# Minibinder design against folate-binding protein YgfZ

The target was the folate-binding protein YgfZ from Actinomycetota.

Target sequence: MTDVTADYLALKRSVAAVRVPRDVIRVFGADAVSFLQGQISQDVANLQPGESRLALILEPQGKVDAWVRVWGRGQSNEILMDCEGGSGQLVVDRLNRFRMRVKAELELLDWQCVALRGPDCPAVDSPGLSAELKGEVAWAGMKGLDLLGPQVSLPDGMHVAGLAAFDSVRIESGWPAMGTELGAQLEPKVIPAEAGQWLIDASVSFTKGCYTGQELVARVDSRGNNTPRNLRGLVISSNVLPPVGAQIFVDEQLRGTITSVGESLDLRAPVALGYVHRSVEVPSQAMLRWPALGAVAGGEVAAQIRELPLLMA

Starting binder sequence: MTKEEIKQAIRDHPEYYNLFKKEYNEGYFTKKAYDAMDELHEKLGLPDFDIFIFYSIVEEAVRE

All structures and outcomes below were predicted computationally, and none was verified by experiment.

## 1. Y28D, F52N and S56L

The binder mutations Y28D, F52N and S56L sharply decreased predicted affinity. In the starting design, Tyr28 lay against target Arg223, and Phe52 against target Pro188, Arg229, Arg255 and His277. The variant could not be placed reliably, so losing these aromatic rings was only a plausible cause.

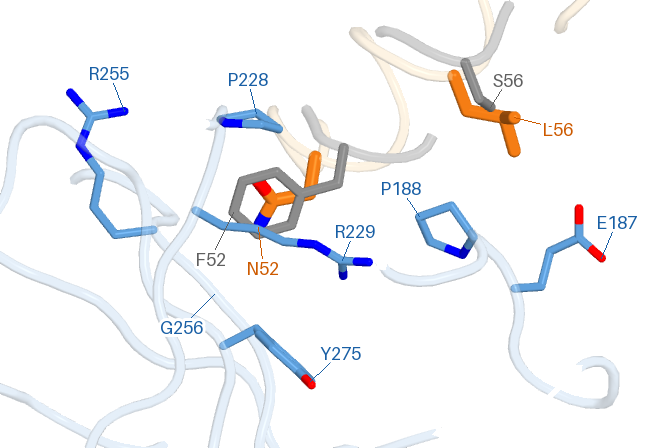
F52N and S56L, with old side chains in gray, new ones in orange and target residues, including Pro188, Arg229 and Arg255, in blue. Dashes in these pictures mark polar contacts in a single prediction; the discussion ignores those that don't recur across predictions.

## 2. P47E and F52L

With P47E and F52L, the binder was predicted to bind better and became the best design so far. Leu52 kept target Arg229 and His277 but lost Pro188 and Arg255, while loop position 47 had no lasting contact before or after. Gains elsewhere may have compensated: binder Asp50 met target Leu254, and binder Tyr55 leaned on target His277 and hydrogen-bonded to Arg278.

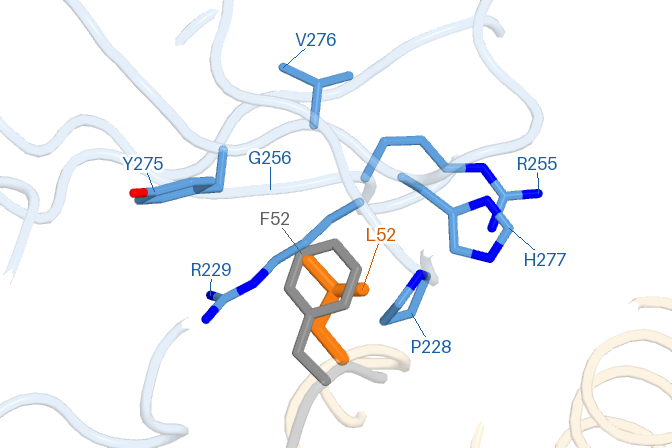
F52L beside target Pro228, Arg229, Arg255 and His277.

## 3. Y28W, D35N and L52F

Predicted affinity increased with Y28W, D35N and the reversion L52F, making this variant, which retained Glu47, the best design so far. In the binder's loop, Trp28 kept tyrosine's contacts with target Arg219, Val220, Arg223 and Asn226, and added Leu216 and a backbone hydrogen bond to Arg223. Its larger ring probably covered this target helix better, although no mutation was tested alone.

Binder Asn35 replaced a salt bridge to target Arg278 with a hydrogen bond, and binder Phe52 added target Pro188 and Pro228. Binder Tyr24 also engaged target Arg219.

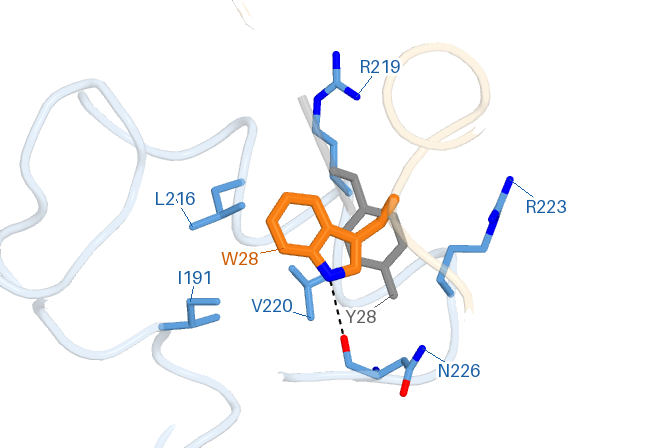
Y28W with target Leu216, Arg219, Val220 and Arg223.

## 4. W28F, D48Q and Y55L

Together, W28F, D48Q and Y55L were predicted to destabilize the complex greatly. The smaller Phe28 lost target Leu216, Val220 and tryptophan's hydrogen bonds, while Leu55 kept target Pro228 but lost His277. Binder Gln48 only grazed the target, apparently offering little in return.

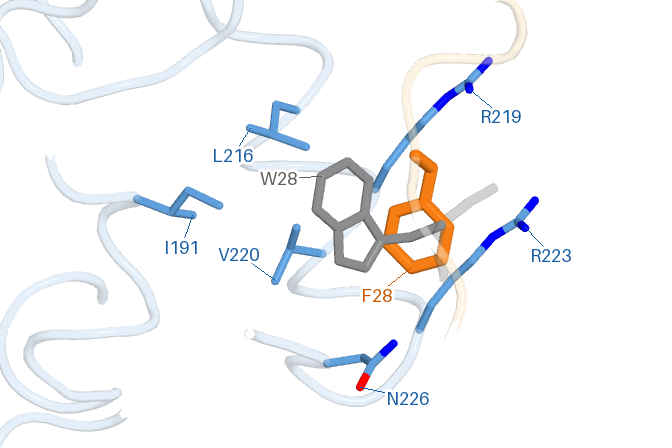
W28F with target Leu216, Arg219, Val220 and Arg223.

## 5. W28G and S56D

The W28G and S56D variant was predicted to bind worse. Without a side chain, binder position 28 kept only a faint contact with target Arg223. Binder Asp56 formed a salt bridge with target Lys63 and rested against Pro188, which may have softened the loss.

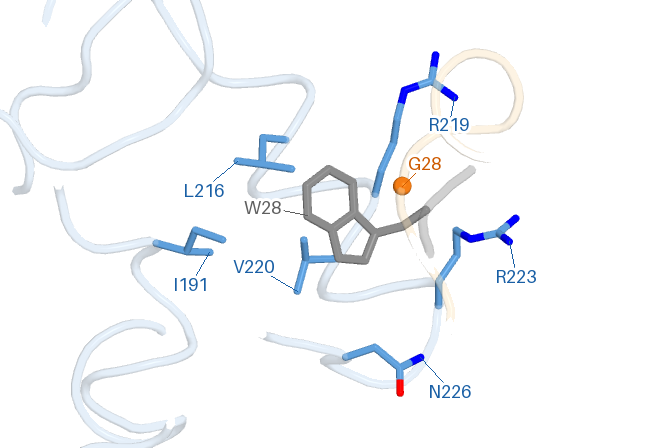
W28G near target Leu216, Arg219, Val220 and Arg223.

## 6. W28Y and R63E

Introducing W28Y and R63E decreased predicted affinity. Binder Tyr28 still covered target Arg219, Val220 and Arg223 but lacked the Leu216 contact and tryptophan's hydrogen bonds, again suggesting that the larger ring fitted better. Binder position 63 also lost target Gln61.

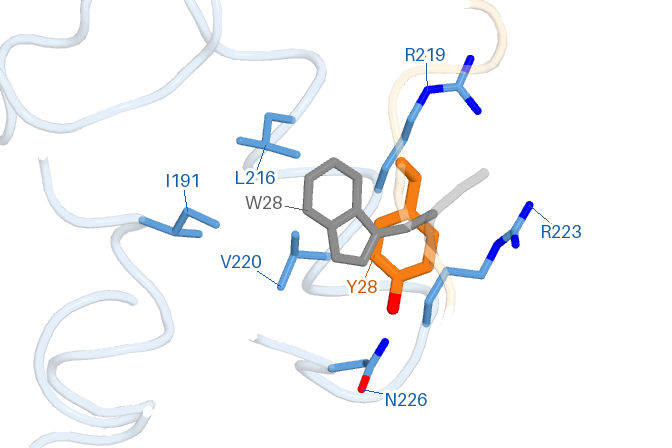
W28Y alongside target Leu216, Arg219, Arg223 and Asn226.

## 7. E23K, E26L and I53H

A large decrease in predicted affinity followed E23K, E26L and I53H. Binder Leu26 met target Glu215 but gave up glutamate's salt bridge to Arg223, and binder Lys23 made no stable contact. Removing negative charge near that arginine may have outweighed a new hydrogen bond from binder His53 to the backbone of target Glu187.

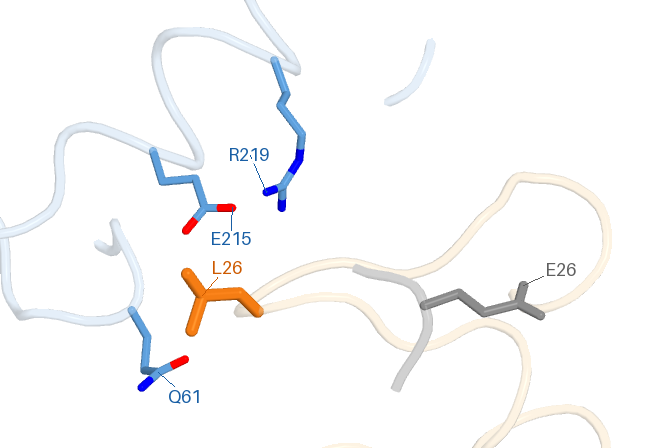
E26L with target Gln61, Glu215 and Arg219, the old binder overlaid on the new pose.

## 8. Y24A and F29Y

The binder carrying Y24A and F29Y was predicted to bind far worse. Ala24 lost both the packing and the backbone hydrogen bond that tyrosine had made with target Arg219. Binder position 29 remained marginal to the interface, making Y24A the likelier cause.

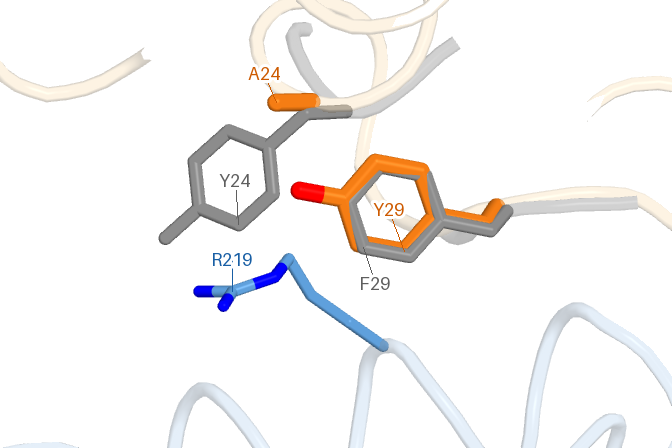
F29Y and Y24A with target Arg219.

## 9. D38Q and I51T

D38Q and I51T left predicted affinity essentially unchanged and were not carried forward. Binder position 38 lost its salt bridge to target Arg278, and binder Tyr34 and Asn35 lost their hydrogen bonds to it, suggesting that these polar links were dispensable here. Binder Thr51, like isoleucine, only brushed target His277.

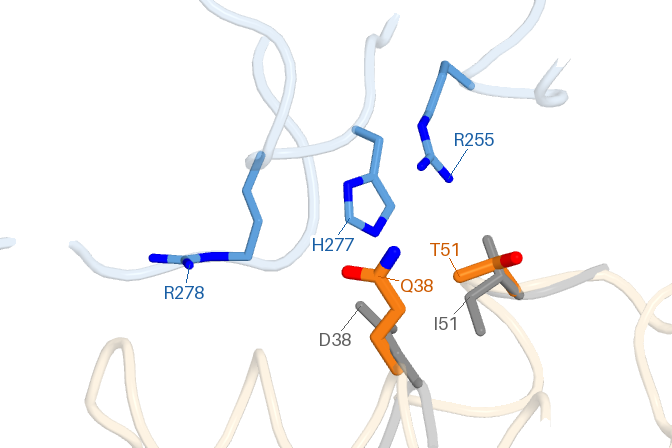
D38Q and I51T near target Arg255, His277 and Arg278.

## 10. Y34W and I51H

Y34W with I51H was predicted to destabilize the complex strongly. Binder Trp34 kept target Pro228 and Arg278 but lost Asn226 and Thr227, so the bulkier ring may have suited this loop poorly. Binder His51 settled against target His277, while binder Glu26 lost its salt bridge to target Arg223.

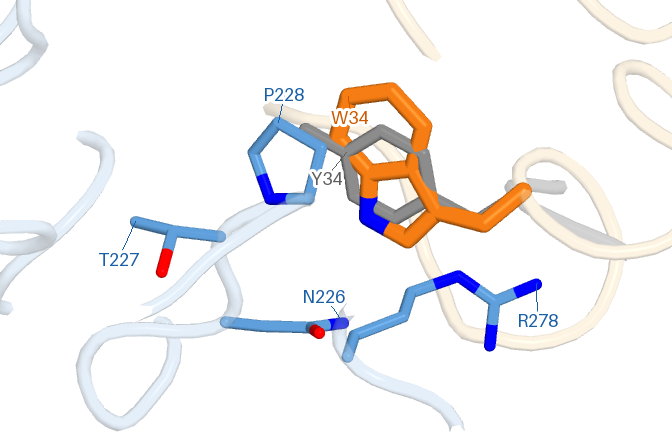
Y34W beside target Asn226, Thr227, Pro228 and Arg278.

## 11. E26Q, Y55Q and R63Q

Predicted affinity decreased steeply with E26Q, Y55Q and R63Q. The neutral Gln26 lost the salt bridge and backbone hydrogen bond to target Arg223, Gln55 lost target His277, and Gln63 lost target Gln61. The cost of each could not be separated.

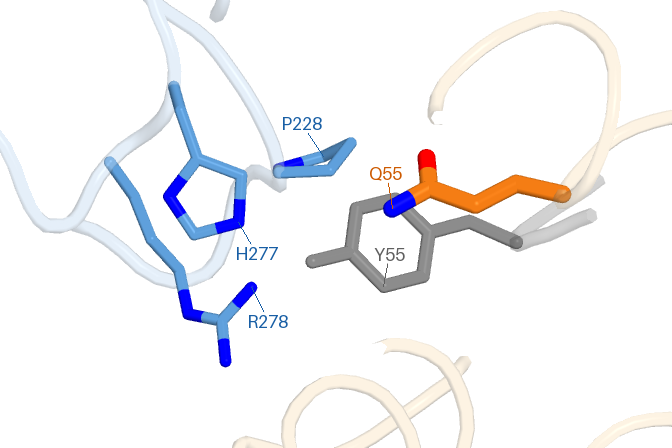
Y55Q with target Pro228, His277 and Arg278.

## 12. P14K, W28F and N35D

The combination of P14K, W28F and N35D was predicted to bind much worse. Binder Phe28 again missed target Leu216 and Val220. Asp35 restored the binder's salt bridge to target Arg278, but binder Lys31 now sat near that like charge, possibly adding repulsion. Binder position 14 stayed out of the interface.

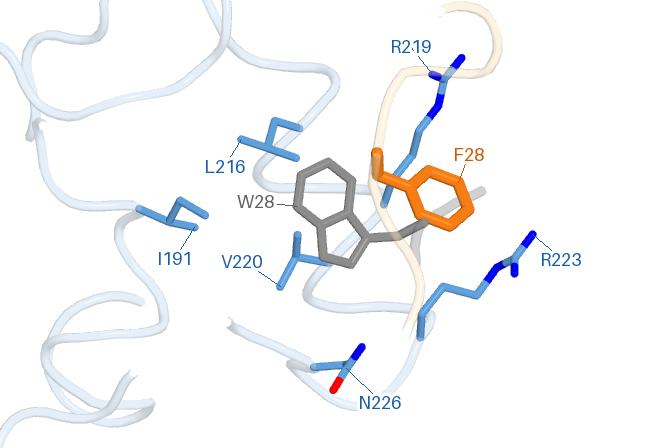
W28F near target Leu216, Val220, Arg223 and Asn226.

## 13. G27Q and Y55F

G27Q and Y55F together decreased predicted affinity. Binder Gln27 gained a hydrogen bond to target Glu215, but binder Tyr24 lost target Arg219, perhaps because the loop needed glycine's backbone freedom. Binder Phe55, lacking a hydroxyl, lost its hydrogen bond and packing with target His277 but kept Pro228.

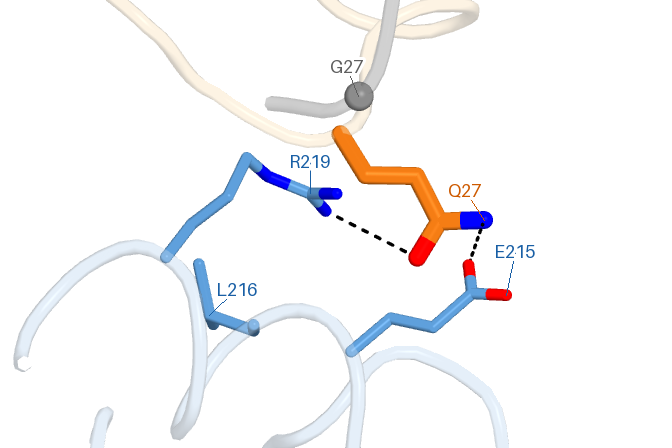
G27Q with target Glu215, Leu216 and Arg219, the old binder superimposed on the new pose.

## 14. F29A, I51M and F52G

The complex was predicted to be greatly destabilized by F29A, I51M and F52G. Binder Phe52 had nestled among target Pro188, Pro228, Arg229 and His277, a space that glycine probably left unfilled. New contacts from binder Ala29 to target Asn226 and from binder Met51 to target His277 did not make up the difference.

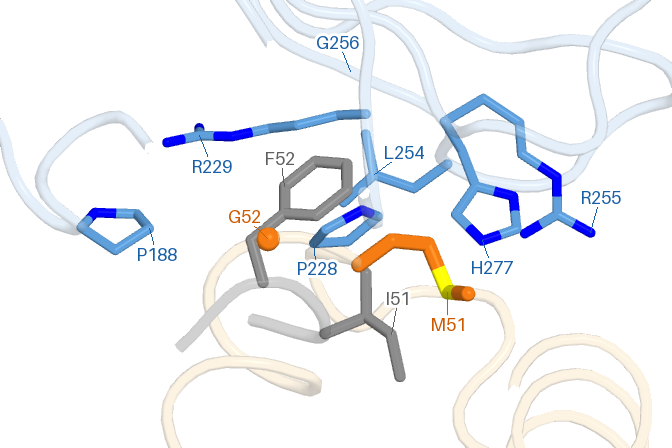
F52G and I51M among target Pro188, Pro228, Arg229 and His277.

## 15. E26A, W28R and Y55E

With E26A, W28R and Y55E, the binder was predicted to bind far worse. Ala26 removed the salt bridge to target Arg223, and Arg28 placed a positive charge beside that same residue, probably turning attraction into repulsion. Binder Glu55 lost target His277 and scarcely reached Pro228.

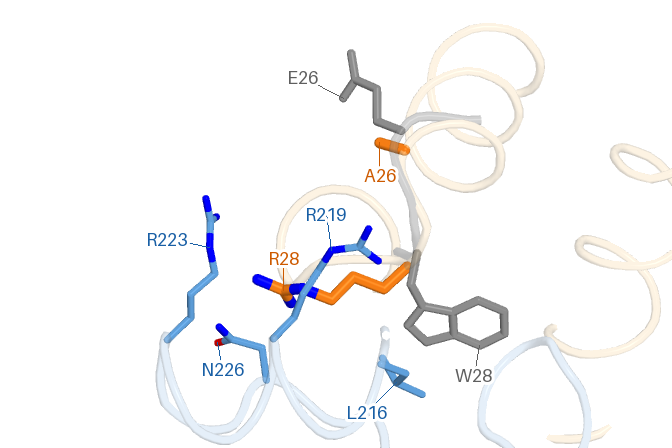
W28R and E26A with target Leu216, Arg219 and Arg223, the old binder overlaid on the new pose.

## 16. F29L and S56I

F29L and S56I produced a large decrease in predicted affinity. Binder position 29 remained peripheral and Ile56 gained contact with target Glu187 and Pro188, so the local contacts did not explain the result. The effect may have been indirect, as binder Tyr24 lost target Arg219 and binder Glu26 lost its backbone hydrogen bond to target Arg223.

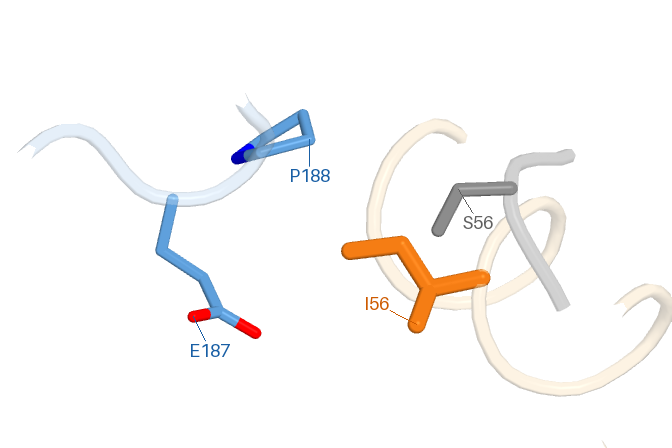
S56I beside target Glu187 and Pro188.

## 17. T30V and Y55F

T30V and Y55F were predicted to stabilize the complex, and both were kept. Binder Thr30 had only skimmed target Arg223 and Asn226, whereas the nonpolar valine sat against both. Binder Phe55 again lost target His277, which binder Asp38 and Ile51 now engaged, and binder Glu23 gained a backbone hydrogen bond to target Arg223. Since variant 13 shared Y55F, their opposite outcomes pointed to loop positions 27 and 30.

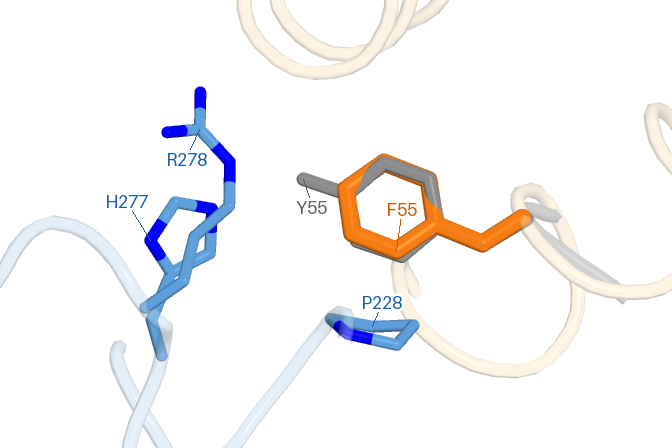
Y55F with target Pro228, His277 and Arg278.

## Final design and target preferences

Variant 17 was the best overall and was predicted to bind far better than the starting design, from which it differed by Y28W, T30V, D35N, P47E and Y55F.

Final binder sequence: MTKEEIKQAIRDHPEYYNLFKKEYNEGWFVKKAYNAMDELHEKLGLEDFDIFIFFSIVEEAVRE

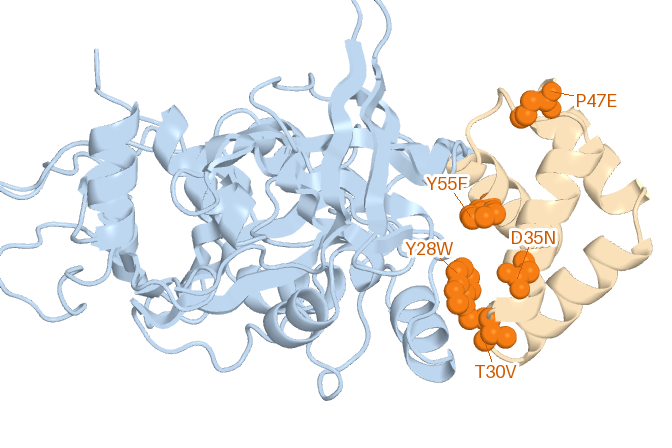
The final complex, with the target in pale blue, the binder in pale orange and side chains that differ from the start as orange spheres.

The final interface was modelled with confidence, but mutations always came in groups, so individual preferences remained inferences. Along the target helix from Leu216 to Arg223, the predictions favored a binder with tryptophan at 28, tyrosine at 24, an acidic glutamate at 26, glycine at 27 and a small nonpolar valine at 30. Around target Pro228, they favored aromatic rings on the binder: Tyr34, Phe52, and phenylalanine or tyrosine at 55. Polar links to target Arg278 appeared less important.

The predictions disfavored variants with smaller residues at binder position 28, positive charge near target Arg223, tryptophan at binder position 34, glycine or asparagine at 52, or nonaromatic residues at 55. Every replacement of binder Phe29 also came with a large predicted loss, despite its marginal contacts. Once Trp28 was in place, every variant predicted to bind worse lost some or all of the contact between binder Tyr24 and target Arg219, so the predictions favored preserving that arrangement over adding contacts elsewhere.